A phenylalanine midway along a helix dominated by greasy side chains is the landmark of this site, and the starting design gathers residues from its second and fourth helices around that ring. The target is a helix-turn-helix transcriptional regulator from Eubacteriales, possibly just one domain of it, and the binder is a 79-residue minibinder. The structures here are models, so every effect on binding is a prediction too.

Target: MYSHFIGQRITQLRLEKDISEYQLSLELGLSKSYIQGITSGKSQPSVKQLLNICDYFGITPAQFFDTDPAATLLFHETVNTLKGLNDSDIKLILNFAQRIQELTSEKLPSPPSVPASNCPIIPQK

Starting design: SLSKEEMEEIIEEIASKINAFENEDSARAVLILAAAMKNARKGDKEKAVKEAKEFIKRIIKDPKIIEAAQEFLEEYKKQ

The predicted pose of the binder on its target:
């Protein structure tokens, strides 16, 4: 299980950069079959090698070992970014996200755009 | 001003929309713009807008999303 996860995660990251296992091995400065050995489950990277792989892909080790890394990273990054915005900025971003939804014609289970009808506390006061 | 609970509801709504987008450019654009506004609040708004416009052009491929993001940033700069 652990070796399968490492291989699958590396494959996911590699495919996002559109490079072969061979190319990734060479860009890490390792033997040409290095990545294939990891993805096939025949070997595992050392801690140092894993850190170099994370550096190459621009992620932290915590992000590498996230069990649902794409969805969790995106959600976490979104929440952290939004928490720093004031009331007016957060409403602007909500409106933009709704416009993007309309431009792409995506069917999403979305509520009304801004808390509208029964949010009298909203806003002002 | 929004209550803490209202702010959390809006944040969760935005995050839910982003997670549901099938087009990765949609999610990336929302994140880039949110980060740009956060950076603008920390200091040089004009610099933050300029950097975000460049980042949008480099990262986003869908021309409709590029146009929408550029319009957003230009209007935000005027505020």
């Amino acid at each position: 299980m652990y070796s399968h996860f490492i291989g699958q995660r590396i494959t996911q990251l590699r495919l996002e950069k559109d490079i072969s296992e061979y190319q990734l091995s060479l860009e890490l400065g390792l033997s040409k079959s290095y990545i294939q050995g990891i993805t096939s489950g025949k070997s595992q990277p050392s801690v140092k090698q894993l850190l170099n792989i994370c550096d190459y892909f621009g992620i932290t080790p915590a992000q590498f070992f996230d069990t649902d890394p794409a969805a969790t990273l995106l959600f976490h990054e979104t929440v952290n970014t939004l928490k720093g915005l004031n009331d007016s900025d957060i409403k602007l971003i909500l409106n933009f996200a709704q416009r993007i939804q309309e431009l792409t014609s995506e069917k999403l289970p979305s509520p009304p755009s801004v808390p509208a009808s029964n949010c009298p506390i909203i806003p002002q006061k | 001003s929004l209550s803490k609970e209202e702010m959390e509801e809006i944040i969760e709504e935005i995050a839910s929309k982003i997670n549901a987008f099938e087009n990765e450019d949609s999610a990336r654009a929302v994140l880039i713009l949110a980060a740009a506004m956060k950076n603008a609040r920390k200091g040089d708004k004009e610099k933050a807008v300029k950097e975000a416009k460049e980042f949008i052009k480099r990262i986003i491929k869908d021309p409709k999303i590029i146009e929408a993001a550029q319009e957003f940033l230009e209007e935000y700069k005027k505020q």

The landmark is target F96. The binder's first helix lies against target L82, I90, I93 and L94, while its second also reaches target L74, T78 and T81. Substitutions are always in the binder. Each variant is built on, and compared with, the working design, meaning the best so far.

I56Y scores about level with the starting design. This isoleucine in helix 3 has no lasting contact with the target, and the longer tyrosine only grazes target F96. A few contacts appear elsewhere, but the isoleucine stays.

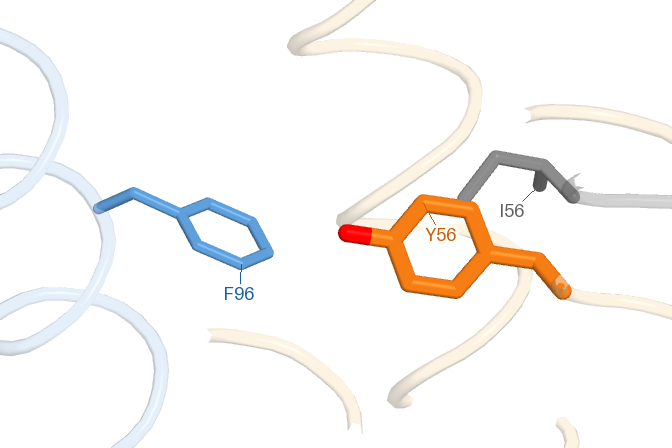
Close-up of I56Y near target F96, with the old side chain in gray, the new one in orange and target residues in blue. The close-ups each come from a single predicted structure, whose polar contacts are dashed; only those that persist from model to model count as bonds in the text.

I65P leaves predicted binding essentially unchanged and is set aside. The helix 4 isoleucine rests against target I100, and proline keeps that contact while adding target T104. Proline usually disrupts helices, but may be tolerated here because it falls near the start of one.

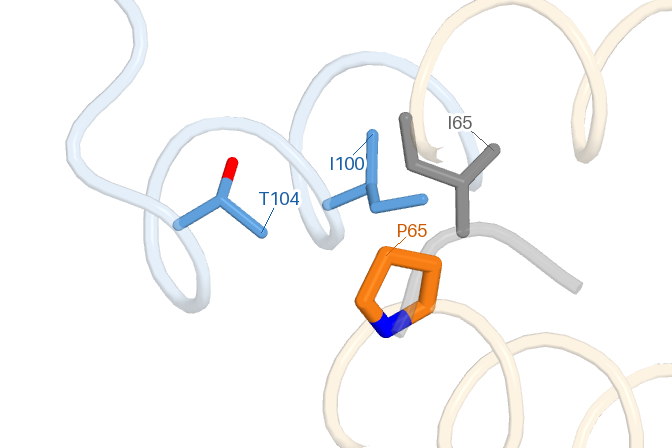
I65P with target I100 and T104.

S26L+A34Y+Y76N comes out far behind in the prediction and is dropped. Beforehand, binder S26 brushes target I100 and T104, A34 sits against target I93, and Y76 against target L92. Afterward the model cannot place the binder reliably, so the new contacts are unknown. A tyrosine may overcrowd the space an alanine occupies, though no substitution is tested alone.

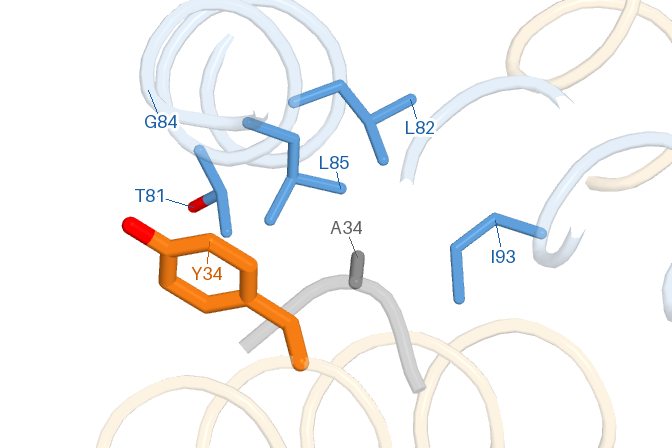
A34Y among target T81, L82, G84, L85 and I93.

E6M+I10F+A29M is expected to reduce affinity and is not kept. Position 6 stays off the target, and position 29 meets target F96 as either residue. At position 10, phenylalanine retains target L94 but trades target I90 for V114 in the target's tail. Binder L2 also loses its hold on target D87 and K91. The added bulk may unsettle helix 1, but the blame cannot be assigned to one substitution.

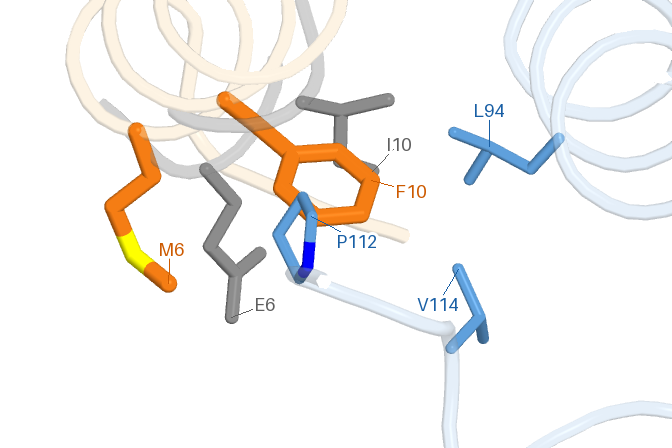
I10F and E6M with target L94, P112 and V114.

With E13K, the prediction hardly moves. Both glutamate and lysine lean on target L94, which suggests that the carbon stem of this helix 1 side chain matters more than the charge at its tip. Glutamate remains.

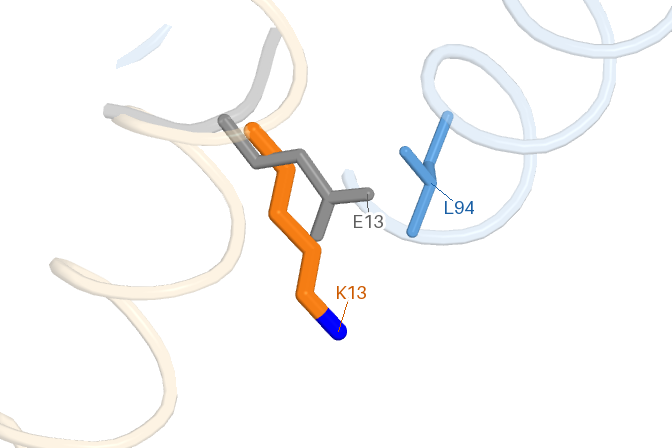
E13K beside target L94.

A15S is neither superior nor inferior by the score. Alanine in helix 1 touches target F75 and T78, whereas the more polar serine keeps only F75. The binder shifts, losing contacts with target V79 and L74, apparently at little cost. The substitution is not adopted.

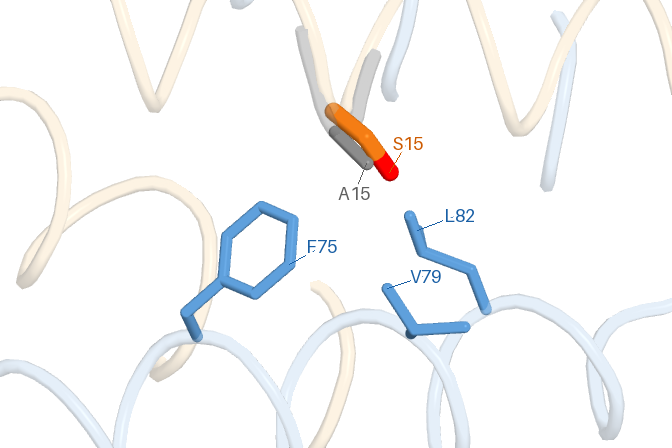
A15S with target F75, V79 and L82.

L2P makes no appreciable difference to expected affinity. The leucine, in the opening loop, touches target D87 and K91 and forms a backbone hydrogen bond to D87. Proline, which has no backbone NH, loses all of this, so that loop seems a minor contributor. Leucine stays nonetheless.

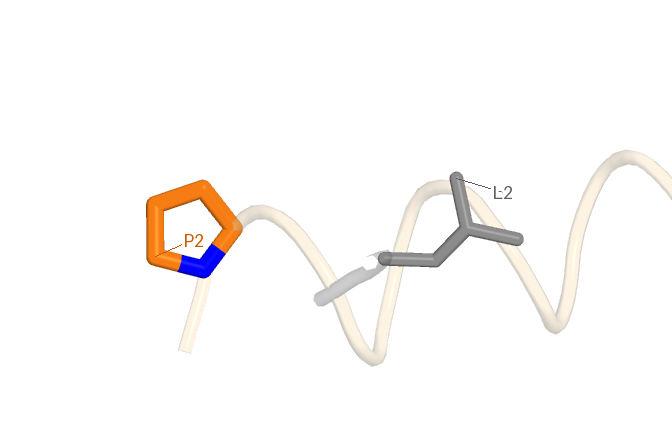
L2P, with no target residue close enough to be drawn.

R41Y ties, roughly, with the working design and is left out. The helix 2 arginine forms a salt bridge with target D89. Tyrosine instead lies against target L85 and D89 and hydrogen-bonds to target N86 and D89. These interactions may offset the lost charge pair and the contacts that lapse at target L74 and L92.

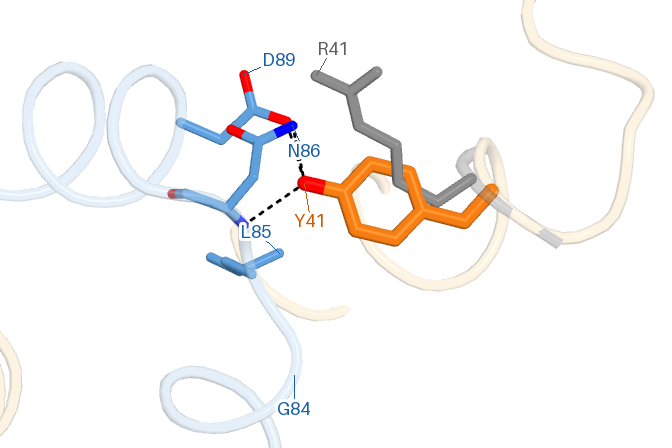
R41Y with target L85, N86 and D89.

For I14V, predicted binding holds steady. Isoleucine in helix 1 nestles among target L82, I90, I93 and L94, and the shorter valine reaches only L82 and L94. New hydrogen bonds from binder R41 to target N86 and binder Y76 to target D89 may compensate. Isoleucine is retained.

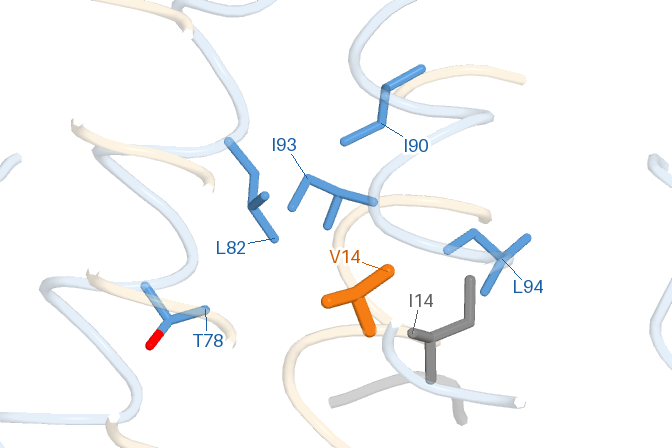
I14V among target L82, I90, I93 and L94.

L31H is predicted to strengthen binding. The leucine in helix 2 touches only target T78, while histidine spreads across target L74, E77 and T78 and hydrogen-bonds to T78. A flat ring with polar nitrogens plausibly suits this mixed greasy and polar patch better than pure hydrocarbon does. Although binder I11 and I18 lose contact with target V79 and L74 respectively, this variant becomes the working design.

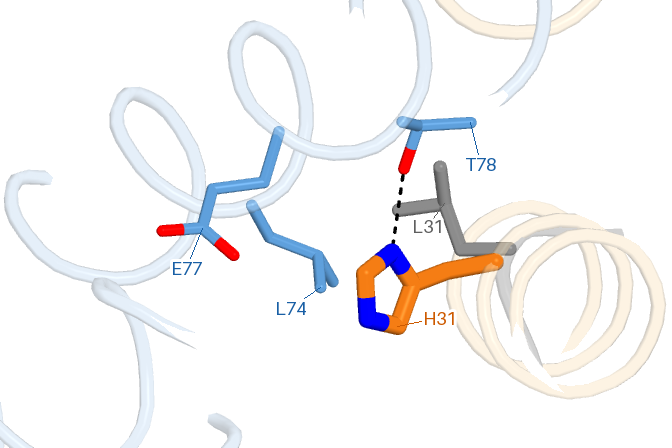
L31H with target L74, E77 and T78.

H31I scores below that new working design. Isoleucine cannot hydrogen-bond through its side chain, and it keeps target L74 while losing E77 and T78. Binder A69 also leaves target F96. The result fits a preference for a polar ring here, and histidine stays.

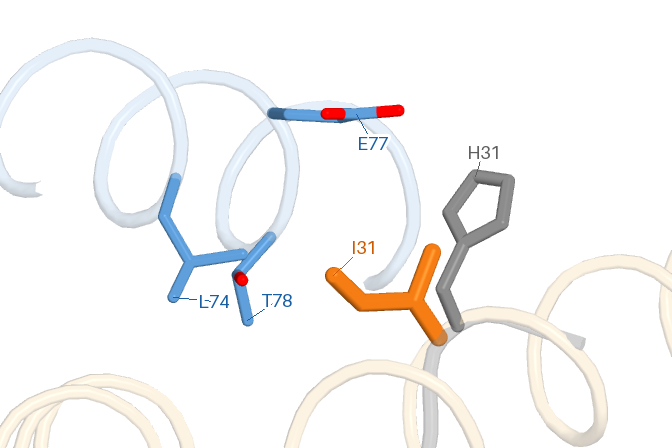
H31I with target L74, E77 and T78.

I59L has almost no effect on the prediction. The helix 3 isoleucine touches target P61 and F65, outside the main site, and leucine keeps neither contact. They appear dispensable, but the working design is unchanged.

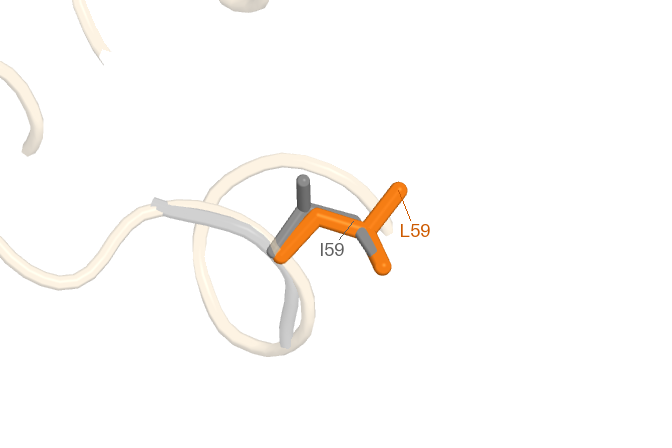
L59 replacing I59, with no target residue near enough to show.

E54W scores much the same as the working design and is not carried forward. Neither side chain at this helix 3 position engages the target, so the large aromatic ring presumably has nothing there to bury itself against.

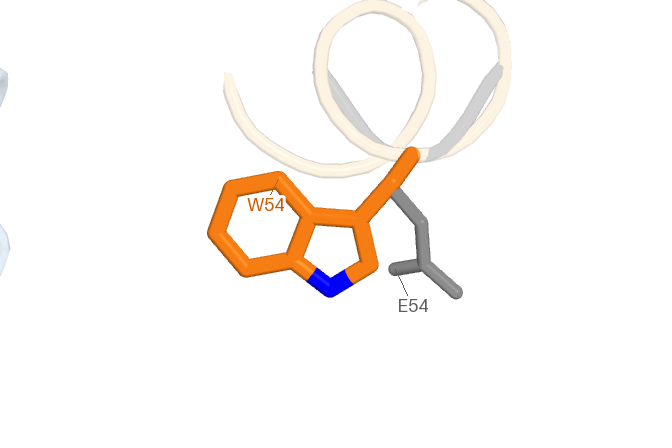
E54W, with no target residue within drawing range.

A35K comes out ahead in the prediction and joins H31 in the working design. Alanine in helix 2 only skims target T81, whereas lysine settles against it. No salt bridge appears, so the benefit may come from the long carbon chain covering the threonine while the charged tip stays in water.

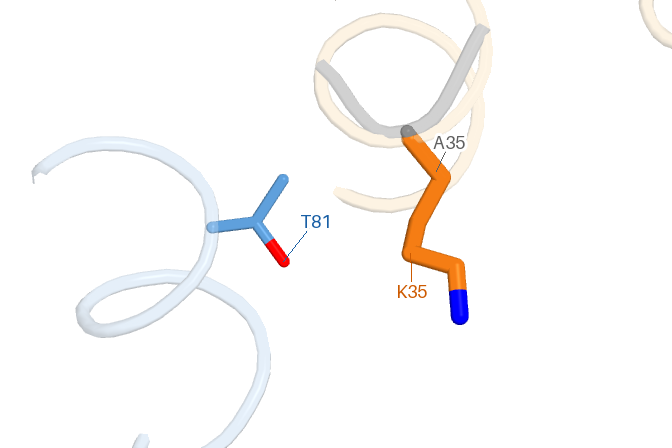
A35K beside target T81.

Q70L leaves expected affinity about where it was. This helix 4 position makes no persistent target contact as glutamine or as leucine, and the substitution is not taken up at this step.

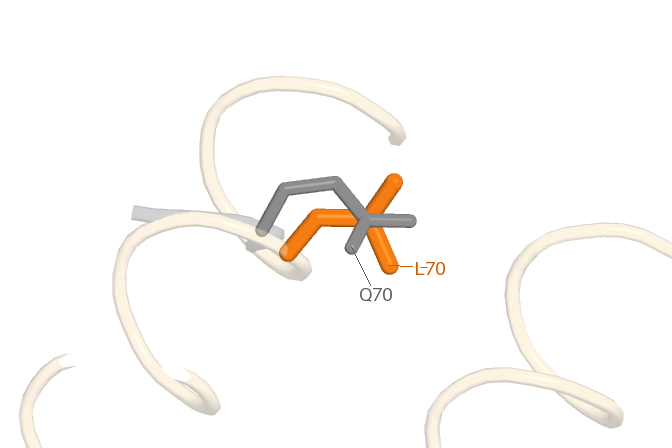
Q70L, with no target residue close enough to appear.

H31I, now in the presence of K35, is inferior by the score. Isoleucine only brushes target L74, E77, T78 and T81, and the hydrogen bond to T78 disappears. Helix 1 exchanges some contacts, and binder A34 loses target T81. The repeated result strengthens the case for histidine, which is kept.

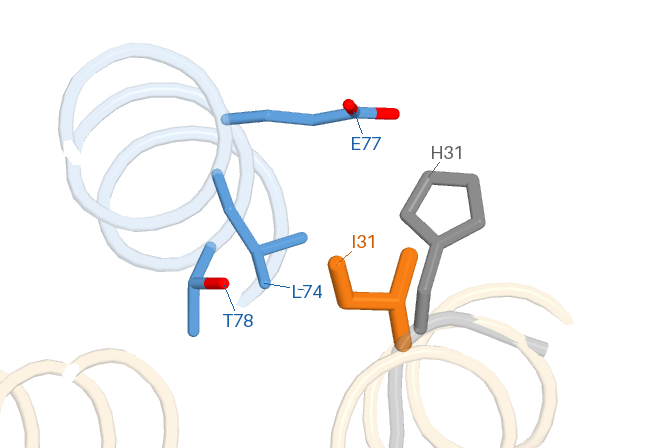
H31I in the K35 background, with target L74, E77 and T78.

I56Y, retried on the design carrying H31 and K35, brings no real change in predicted binding and is passed over. Tyrosine again just reaches target F96, which isoleucine does not. Gains at target T78, L94 and A97 accompany losses at target I90 and T81. The latter is binder K35's contact, so that contact may not fully explain the lysine's benefit.

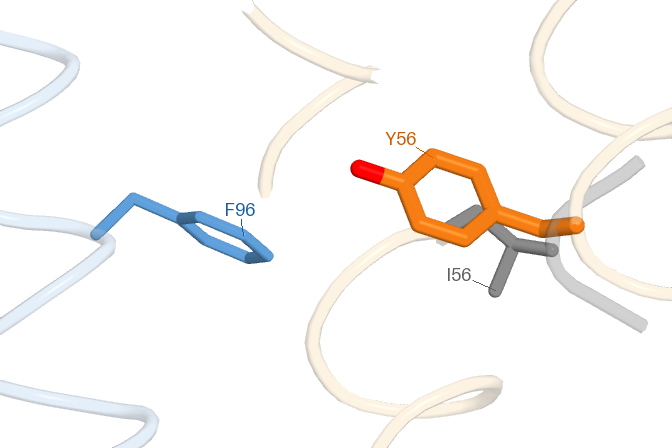
I56Y in the updated design, near target F96.

N19R+M37L+Q70L is expected to enhance affinity, and all three substitutions enter the working design. In helix 1, position 19 switches from target Q12 to target F75, and arginine is well suited to lying against an aromatic ring. In helix 2, leucine keeps methionine's contacts with target D89 and I93 but gives up L92. Position 70 stays clear of the target, while binder V30 gains target A97. Q70L alone is neutral, which points toward the other two without separating them.

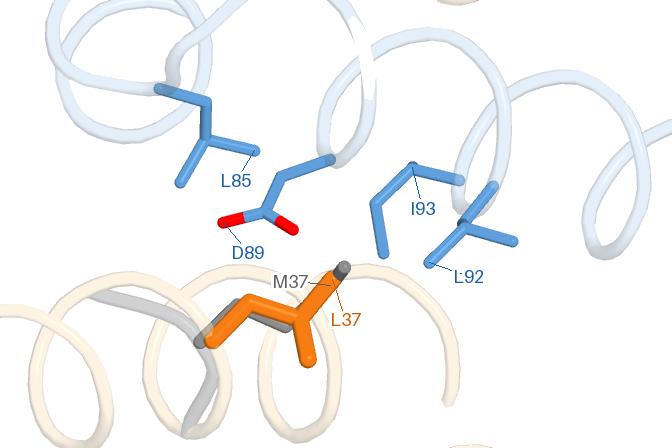
M37L with target L85, D89, L92 and I93.

M7R+K17F+I60K is predicted to weaken binding and is discarded. Arginine at position 7 replaces methionine's packing against target D87 and I90 with a salt bridge to D87 and hydrogen bonds to the backbone of target K83 and L85. Phenylalanine at 17 covers target L94, A97, Q98 and Q101 but forfeits lysine's hydrogen bonds to the glutamines. Loop position 60 touches the target in neither form. Binder I14 loses target I90, and binder K64 and I65 let go of target L103 and I100. These losses may outweigh the gains, though no single cause is isolated.

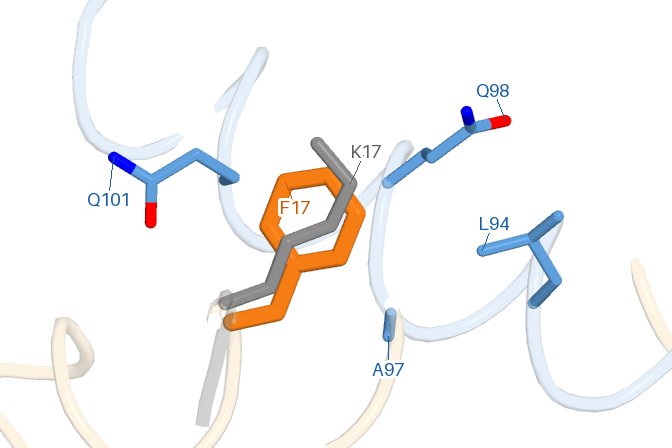
K17F with target L94, A97, Q98 and Q101.

The best design overall carries N19R+L31H+A35K+M37L+Q70L. It scores far above the starting design, and its interface is modeled with confidence.

Final design: SLSKEEMEEIIEEIASKIRAFENEDSARAVHILAKALKNARKGDKEKAVKEAKEFIKRIIKDPKIIEAALEFLEEYKKQ

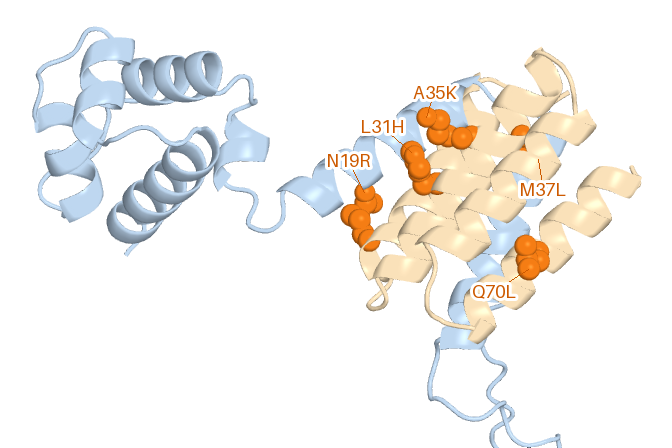
The final complex, with the target in pale blue, the binder in pale orange and side chains that differ from the start as orange spheres.

The predictions favor a hydrophobic center with well-matched polar edges. Binder A29, V30, L33, A69 and F72 surround target F96, while I10, I11 and I14 cover the patch formed by target L82, I90, I93 and L94. At the edges, the best-supported preferences are histidine at binder position 31, hydrogen-bonding to target T78, and lysine at 35 beside target T81. Binder R19 against target F75 and L37 against target I93 are favored as part of a group. Target D89 accepts either arginine or tyrosine at binder position 41.

The models argue against aliphatic side chains at binder position 31. More tentatively, since the evidence comes from combined substitutions, they discourage aromatic bulk at 10 and 34, a charge in place of M7, and loss of K17's hydrogen bonds to target Q98 and Q101. Substitutions at binder positions 54, 56, 59 and 70, away from the heart of the interface, offer no predicted benefit on their own.